Designing a nanobody against a HigA family antidote protein

The problem at this site was to cover greasy side chains without stranding the polar groups between them. The target, a HigA family addiction module antidote protein from Spirochaetales, offered aromatic and aliphatic residues on helices, mixed with charged side chains and loop backbone. Burying nonpolar surface is generally favorable, but a polar group that gives up water needs a new partner.

Target sequence: MDKDTYRIDLGTFGDYIKEDWMEPLGLSAYRLAKDIGISSAALGKILAGKNRMSNDVCWRLARYFGTSPNFFLTVQADYELRNSMDLFLKETEDLPVYNWGG

Starting nanobody sequence: QVQLQESGGGLVQAGSSLRLACAATGSSDSMNLMGWYRQAPGKQRGMVAIIITSGTTNYADSVKGRFTISRDNAKNTVYLQMNSLKPEDTATYYCHAKRFPSSDDDGPPIDYWGQGTQVTVSS

A model of the two together, with the target as the first chain:
Amino acid sequence: MDKDTYRIDLGTFGDYIKEDWMEPLGLSAYRLAKDIGISSAALGKILAGKNRMSNDVCWRLARYFGTSPNFFLTVQADYELRNSMDLFLKETEDLPVYNWGG
Amino acid sequence: QVQLQESGGGLVQAGSSLRLACAATGSSDSMNLMGWYRQAPGKQRGMVAIIITSGTTNYADSVKGRFTISRDNAKNTVYLQMNSLKPEDTATYYCHAKRFPSSDDDGPPIDYWGQGTQVTVSS
């Protein structure tokens, strides 16, 4: 696979929350923080990409939006992995690949 | 007054497909989030799939790869394509819609529920 095809600018997990959830739903950061019961400062750091979302905040978002309980953590992990793609590809290009049957 | 009307349920054999539809009527506003929940006898109602106006979706693990949710925003209608049905999918399927507050003056999110449609999958 061409390494350059993985260099799509995905933004951060905070950008995902703003763009895919808050904007389409008309939710401000102030209102979201209030409704899920966390401080505006705590939510703001998550949205700015400065802090990881905790398990506690994940449960609060999932209940508020009606998603599966682990949904937002799985998305956060995906962003973290994809944003480290160049390093992982370089550091693992020579690793052996296990052959499970074939 | 918002009303949700489900259709498309029925009795089918395992491995078959069904398509559920749910239309939201009685409001000029689009529902921000729509989805499907299901409840089997003796169990709690559980999320099956949700979709928001932007097209973002989430699925229960038990239905990923088999069920597809879609929506027609102009008609305020949500669809659930259910493929490769199993007896474990037998349940009453409820349409759900949710309106989120758009300003600090709005009240809490408002949930709307349909009356449910039965899906029965025989072995």

Residues are numbered sequentially along each chain, not by an antibody convention. All structures, and all verdicts on whether binding rose, fell or held, came from computation rather than measurement. Each candidate was built on the current lead, the best design up to that point, and compared with it.

1. I50Q+F100Y changed two hydrophobic binder residues. Ile50 in CDR2 had rested on target Thr67, and Phe100 in CDR3 on target Leu25, Leu27, Tyr64 and Phe65. The prediction was a regression from the starting design, which remained the lead. No reliable bound arrangement emerged, so new contacts could not be read. Both mutations added polarity at nonpolar contacts, a possible cost that could not be assigned to either alone.

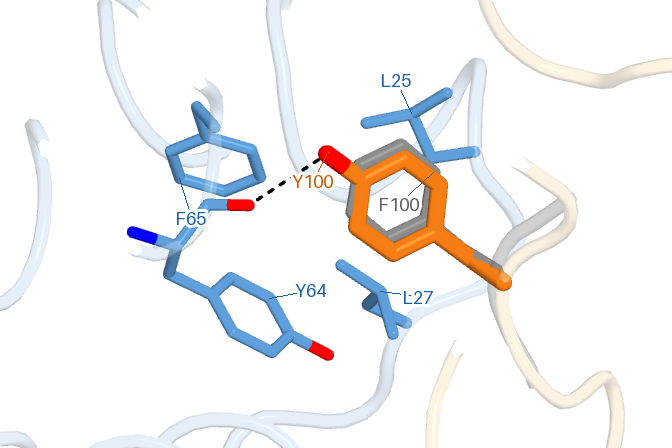
F100Y beside target Leu25, Leu27, Tyr64 and Phe65, with the old side chain in gray, the new one in orange and target residues in blue. Dashes in these pictures mark polar contacts in a single prediction; the description keeps to bonds found in a majority of the models.

2. N58D+P109I altered CDR2 and CDR3. Asn58 had touched target Thr67 and Phe71 and hydrogen-bonded to the side chain and backbone of target Ser68, while Pro109 lay against target Tyr64. In simulations, this variant was predicted to bind far more favorably, and it became the current lead. Asp58 kept the same partners, and Ile109 reached target Arg31 as well as Tyr64, although binder Lys98 lost its hydrogen bond and Pro101 its contacts. A carboxylate may accept hydrogen bonds from Ser68 more strongly, and isoleucine may cover more surface, but the two effects were not separated.

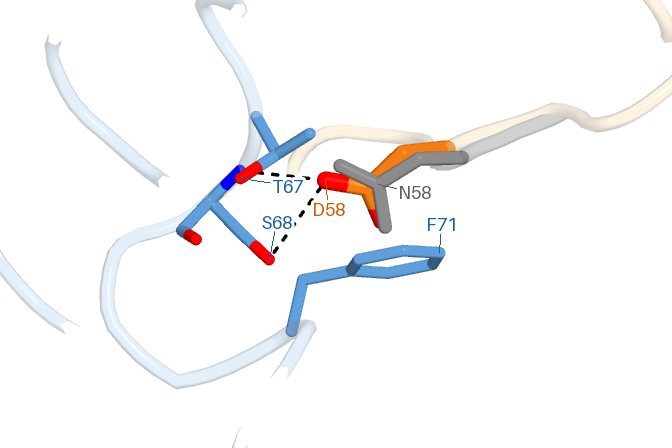
N58D with target Thr67, Ser68 and Phe71.

3. S30I replaced a CDR1 serine that had no lasting contact with the target. It yielded a binder predicted to be equivalent to the lead and was not kept. Ile30 found no partner either, and binder Ile109 slipped away from target Arg31. The extra hydrophobic surface presumably had nothing to bury itself against.

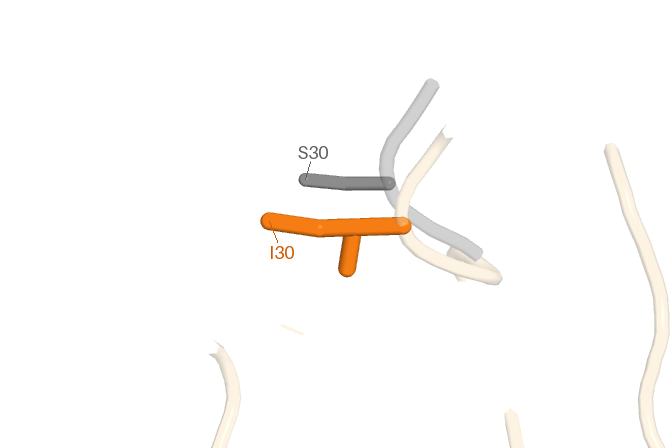
S30I, with no target residue near enough to draw.

4. T53V+K98R involved Thr53 in CDR2, which had hydrogen-bonded to the backbone of target Pro24, and Lys98 in CDR3, which by then only grazed target Tyr64. The computed result was an improvement, and both mutations were carried forward. Val53 lay against Pro24, and Arg98 hydrogen-bonded to the Tyr64 backbone. Binder Ile50 also gained target Gly66, and binder Asp105 gained target Ser28 and Tyr30. Valine suits a proline ring, and arginine offers a carbonyl more hydrogen-bonding geometries than lysine does, so either could have helped.

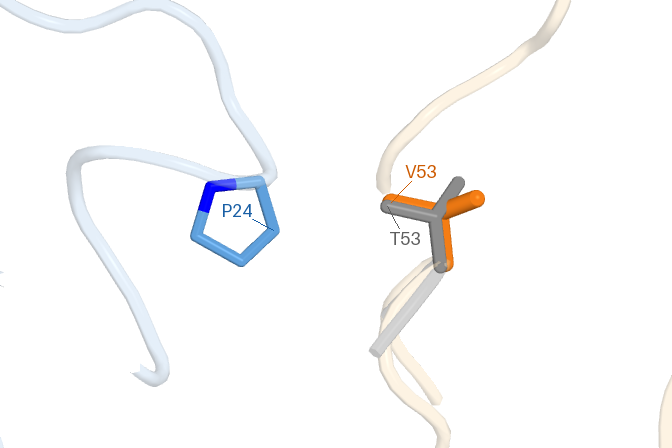
T53V next to target Pro24.

5. S54Y+F100M replaced Ser54 in CDR2, which had touched target Pro24 and hydrogen-bonded to the backbone of target Asp20, and Phe100, still in its hydrophobic patch. The modelled variant bound far less favorably and was discarded. It had no trustworthy pose. Tyrosine may have crowded the serine's space, or flexible methionine may have filled the patch less well than a flat ring.

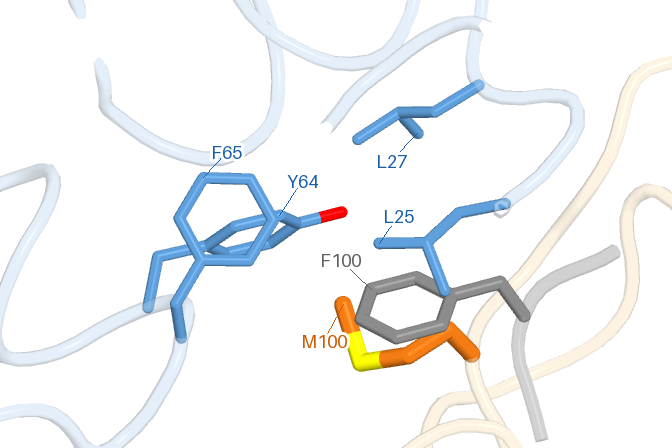
F100M among target Leu25, Leu27, Tyr64 and Phe65.

6. I50Q+S102R changed Ile50, then against target Gly66 and Thr67, and Ser102 in CDR3, which brushed target Gly26. The pair yielded a much looser predicted binder and was dropped. Again the complex could not be placed with confidence. Gln50 had now appeared in two such candidates, suggesting that an amide was poorly suited there, though a contribution from bulky Arg102 could not be excluded.

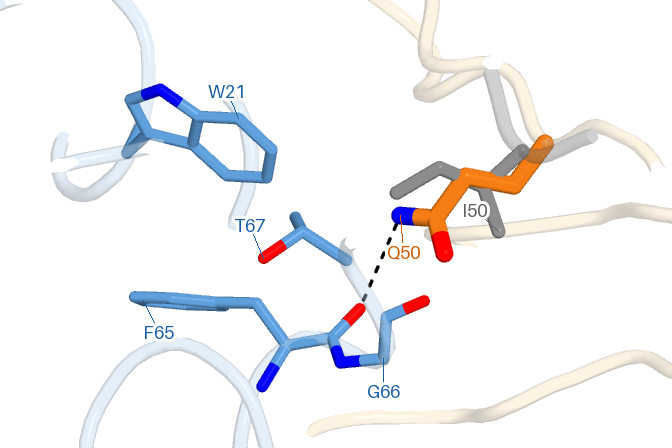
I50Q near target Trp21, Phe65, Gly66 and Thr67.

7. T56L enlarged a CDR2 residue that had leaned on target Trp21. The prediction showed essentially no change, and the lead stood. Leu56 touched target Tyr16 as well as Trp21, while binder Ile50 lost target Thr67. The longer side chain may simply have traded one contact for another.

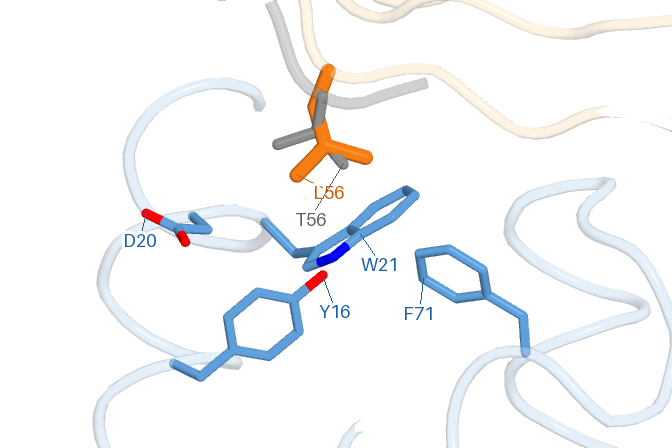
T56L with target Tyr16, Asp20, Trp21 and Phe71.

8. F100Y, this time alone, added a hydroxyl to the ring that sat among target Leu25, Leu27, Tyr64 and Phe65. It was computed to bind about as favorably as the lead and was not adopted. Tyr100 kept all those neighbors and hydrogen-bonded to the Tyr64 backbone, while binder Asp105 lost target Ser28 and Tyr30. The new bond perhaps only repaid the cost of removing water from the hydroxyl. This tolerance cast further suspicion on I50Q in candidate 1, although the background differed.

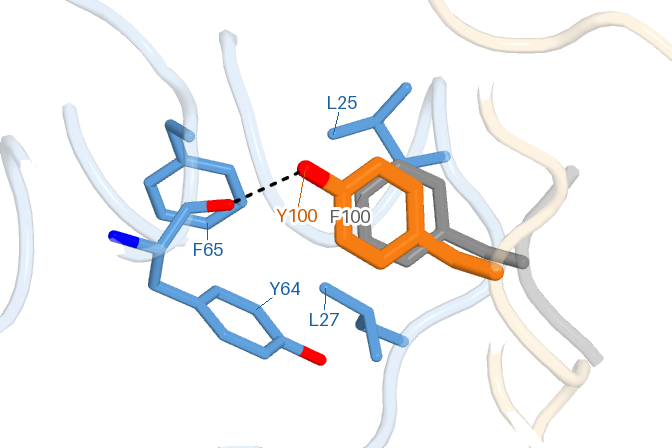
F100Y against target Leu25, Leu27, Tyr64 and Phe65.

9. S54I+D105Y removed two polar binder residues. Ser54 had contacted target Pro24 and the Asp20 backbone, while Asp105 in CDR3 had hydrogen-bonded to target Ser28 and touched target Tyr30 and Arg31. The pair yielded a comparable binder in the model and was not retained. Ile54 lay against Asp20 and Pro24, and Tyr105 made no persistent contact. Binder Asp106 gained a salt bridge to Arg31, Arg98 bonded to the backbone of target Arg63, and Ser102 settled against target Gly26. Meanwhile binder Leu33, Val53 and Phe100 each lost a nonpolar contact, so gains and losses plausibly cancelled.

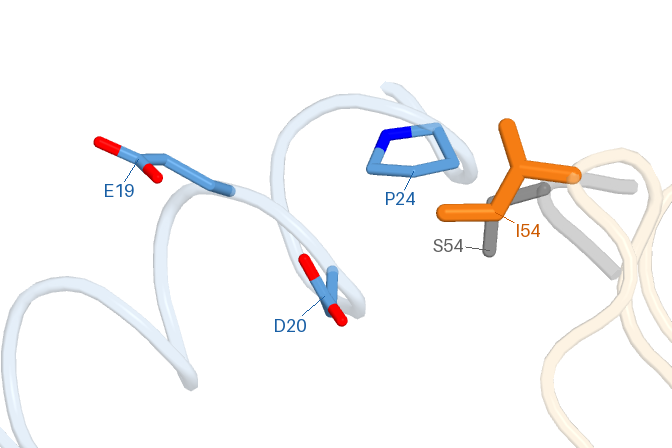
S54I beside target Glu19, Asp20 and Pro24.

10. N32D+R98K altered two binder residues that bonded to target backbone: Asn32 in CDR1 at Pro24, where it also touched Leu25, and Arg98 at Tyr64. The computed outcome was a regression, and the lead was unchanged. Asp32 kept only Leu25, Lys98 hardly reached Tyr64, and binder Leu33, Ile50 and Asp105 also lost contacts. Aspartate's side chain cannot donate to a carbonyl, and lysine is shorter than arginine. Losing both hydrogen bonds was a likely cause, with each mutation's share unknown.

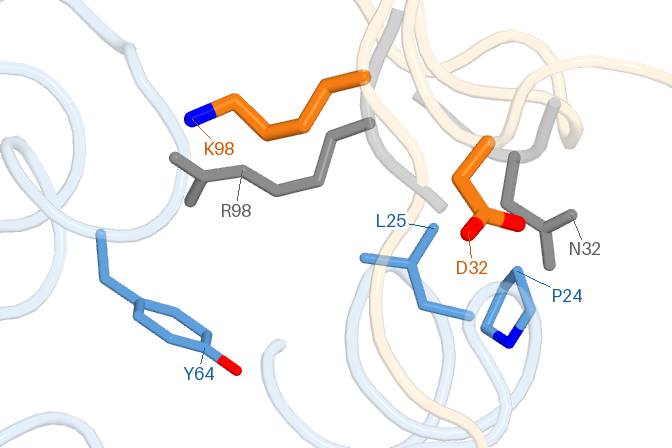
N32D+R98K with target Pro24, Leu25 and Tyr64.

11. I52M+T57D changed CDR2, where Ile52 had rested on target Trp21 and Leu25 and Thr57 had skimmed target Phe71. The variant was predicted to bind less favorably than the lead and was set aside. Met52 kept both partners and added target Pro24, which binder Val53 lost, while Asp57 remained marginal. These contacts did not readily explain the decline, though methionine's flexibility or the added charge might have contributed.

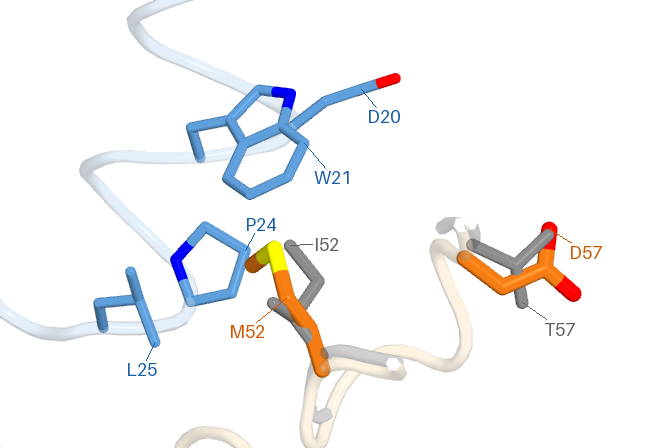
I52M+T57D, shown with target Asp20, Trp21, Pro24 and Leu25.

12. T57Q+D58N replaced Thr57, at the edge of target Phe71, and Asp58, which had touched that ring and hydrogen-bonded to target Ser68. The pair yielded a far looser predicted binder and was rejected. Gln57 had no stable partner, and binder Asp105 lost target Ser28 and Tyr30, yet Asn58 kept the Ser68 bonds and Phe71 and touched target Thr67. Together with candidate 2, this suggested that the charge at position 58 mattered more than the list of partners. However, both candidates that changed Thr57 had declined, so that residue might also have mattered.

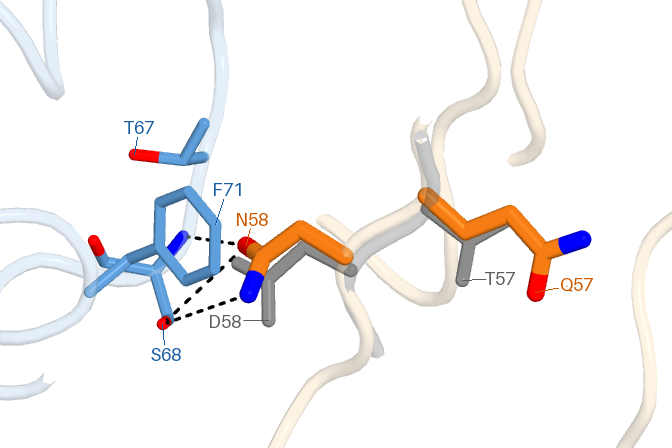
T57Q+D58N, shown with target Thr67, Ser68 and Phe71.

13. T56V exchanged a hydroxyl for a methyl on the binder residue facing target Trp21. The prediction was an improvement, and this candidate became the current lead. Val56 kept the Trp21 contact, although binder Asp105 lost target Ser28 and Tyr30. Valine probably gave the indole a nonpolar partner while preserving threonine's compact, branched shape. Since leucine had brought no gain, fit appeared to count as well as hydrophobicity.

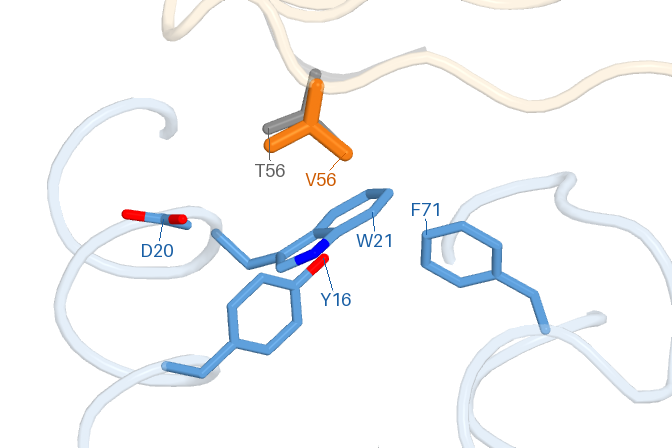
T56V near target Tyr16, Asp20, Trp21 and Phe71.

14. I110V trimmed a CDR3 residue that had stayed clear of the target. The variant was modelled to bind about as favorably as the lead, which was retained. Val110 also stayed clear. Binder Asp105 regained target Ser28 and Tyr30, and Ile109 replaced Pro101 against target Arg31. These loop contacts seemed able to shift at little cost.

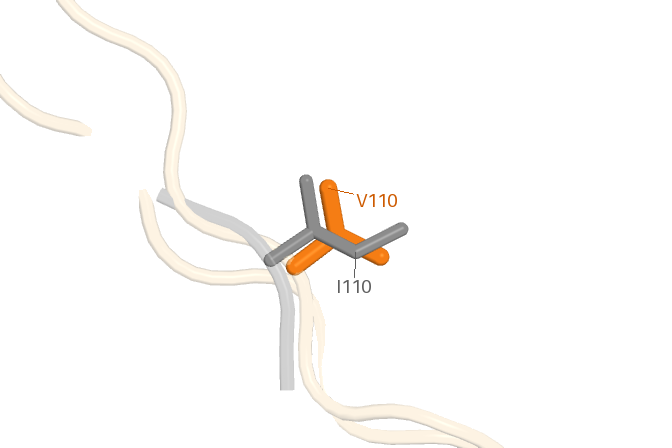
I110V, with no target residue within drawing range.

15. R99L+I110V changed two CDR3 residues, neither of which had engaged the target consistently. The pair yielded an equivalent binder by computation and was not kept. Neither new side chain found a partner. Binder Asp104 and Asp105 gained contacts around target Ser28, Tyr30 and Arg31, while binder Ile52 lost target Leu25 and Pro101 lost Arg31. The charge at position 99 was apparently dispensable.

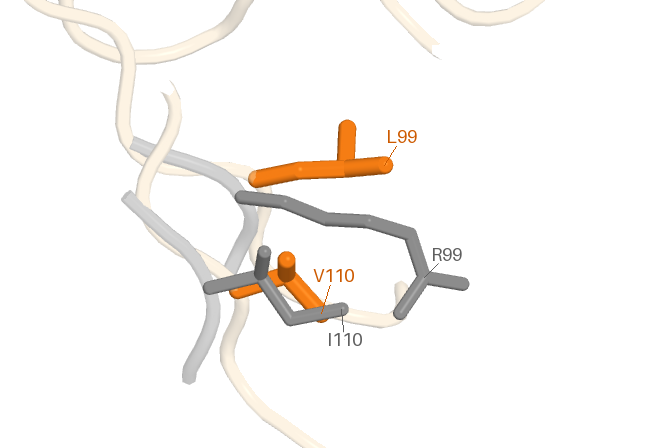
R99L+I110V, with no target residue close enough to show.

16. S54E+F100Y replaced Ser54, bonded to the backbone of target Asp20 beside Pro24, and Phe100 in its hydrophobic patch. The modelled result was a regression, so the lead stayed. Glu54 kept Pro24 but lost the hydrogen bond, while Tyr100 made the same contacts as in candidate 8. Because F100Y had been neutral on an earlier lead, glutamate was the likelier cause. Ile54 had given up the same bond in a candidate that held level, which pointed to repulsion from Asp20 rather than the lost bond alone.

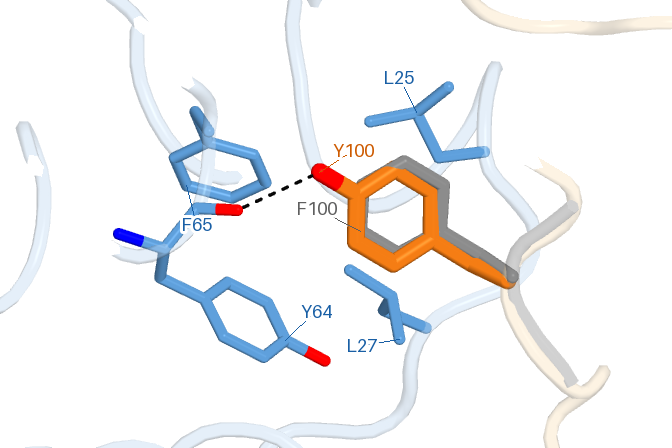
F100Y surrounded by target Leu25, Leu27, Tyr64 and Phe65.

17. R99L+S103E paired a change at the unengaged Arg99 with one at CDR3 Ser103, whose backbone had hydrogen-bonded to that of target Gly26. In simulations the variant matched the lead, and it was not adopted. Leu99 remained unengaged, Glu103 kept the bond, and other contacts shifted as in candidate 15. A bond between backbones presumably depended little on the side chain.

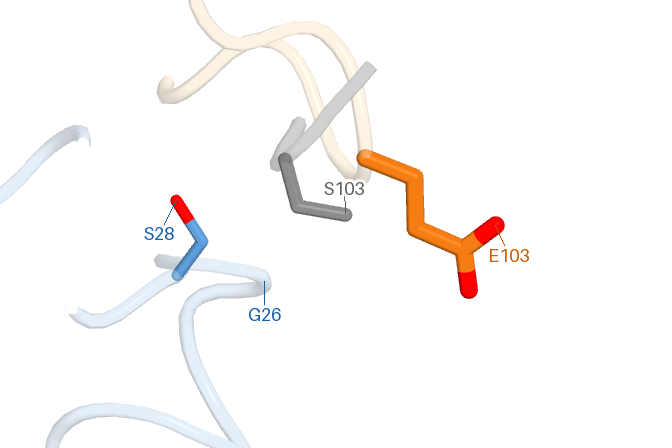
S103E beside target Gly26 and Ser28.

18. S28D put a charge on the binder's Ser28, a CDR1 residue with no regular target partner. It yielded a binder predicted to be on a par with the lead and was not carried forward. Asp28 made no lasting contact either and probably stayed in solvent.

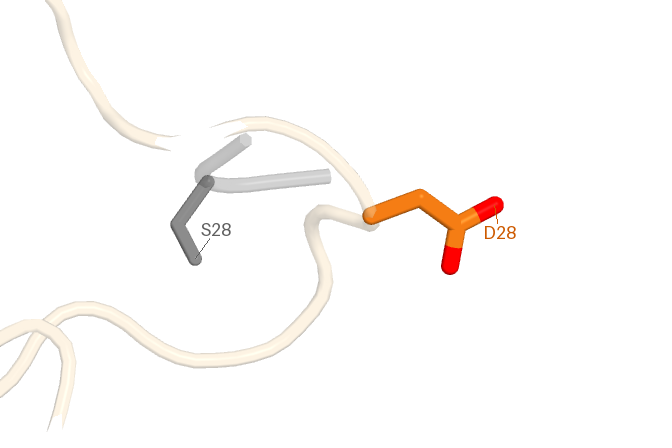
S28D, with the old binder overlaid on the new pose and no target residue near enough to draw.

19. R98F replaced the binder arginine that had hydrogen-bonded to the backbone of target Tyr64. The prediction was a large regression, and the lead was kept. Phe98 made only glancing contact with Tyr64. A phenyl ring cannot donate a conventional hydrogen bond, and as lysine had also bonded inconsistently, the position appeared to need a donor with arginine's reach.

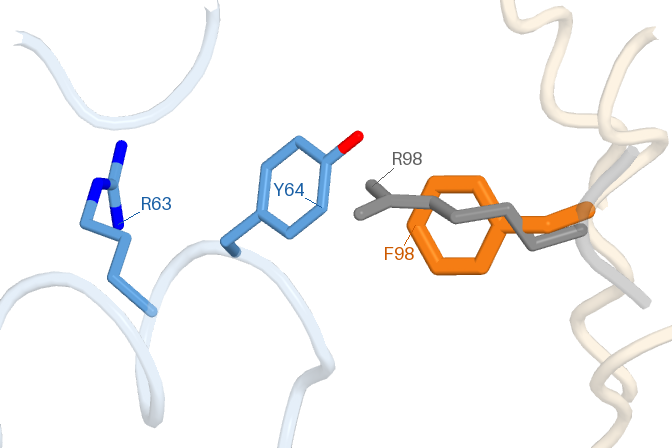
R98F near target Arg63 and Tyr64.

The best design overall was candidate 13, carrying T53V+T56V+N58D+K98R+P109I. It was predicted to bind far better than the starting nanobody, although confidence in its modelled interface was only moderate.

Final nanobody sequence: QVQLQESGGGLVQAGSSLRLACAATGSSDSMNLMGWYRQAPGKQRGMVAIIIVSGVTDYADSVKGRFTISRDNAKNTVYLQMNSLKPEDTATYYCHARRFPSSDDDGPIIDYWGQGTQVTVSS

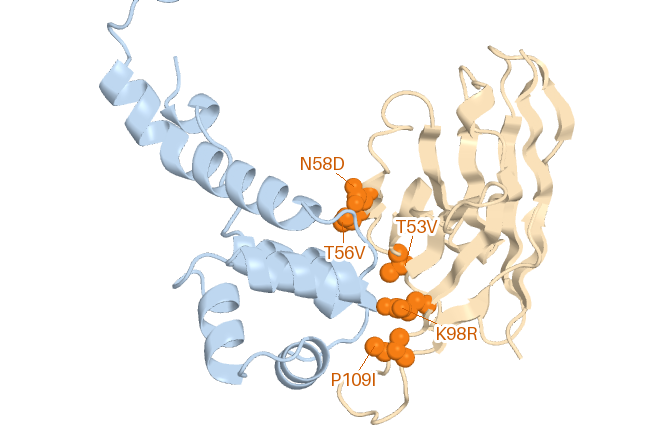
The final complex, with the target in pale blue, the binder in pale orange and side chains that differ from the start as orange spheres.

The predictions favored a binder with closely fitted nonpolar side chains. An aromatic ring at position 100, phenylalanine or tyrosine, covered target Leu25, Leu27, Tyr64 and Phe65. In CDR2, Ile50 met target Gly66 and Thr67, Ile52 met Trp21 and Leu25, Val53 met Pro24, and compact Val56 met Trp21. Binder Leu33, Met47 and Ile109 added contacts with target Phe65, Thr67 and Tyr64, respectively.

Around these, the predictions favored specific polar partners: binder Arg98 for the target's Tyr64 backbone, Asp58 for its Ser68, and Asn32 for its Pro24 backbone. Only Val56 and Arg98 were shown to be preferred by single mutations, so the other preferences were less certain. The models argued against phenylalanine at binder position 98 and, more tentatively, against glutamine at 50, glutamate at 54, aspartate at 32 and asparagine at 58, as well as the pairings S54Y+F100M and I52M+T57D. The mutations tried at binder positions 28, 30, 99, 103 and 110, whose side chains had no evident role at the interface, brought no predicted gain.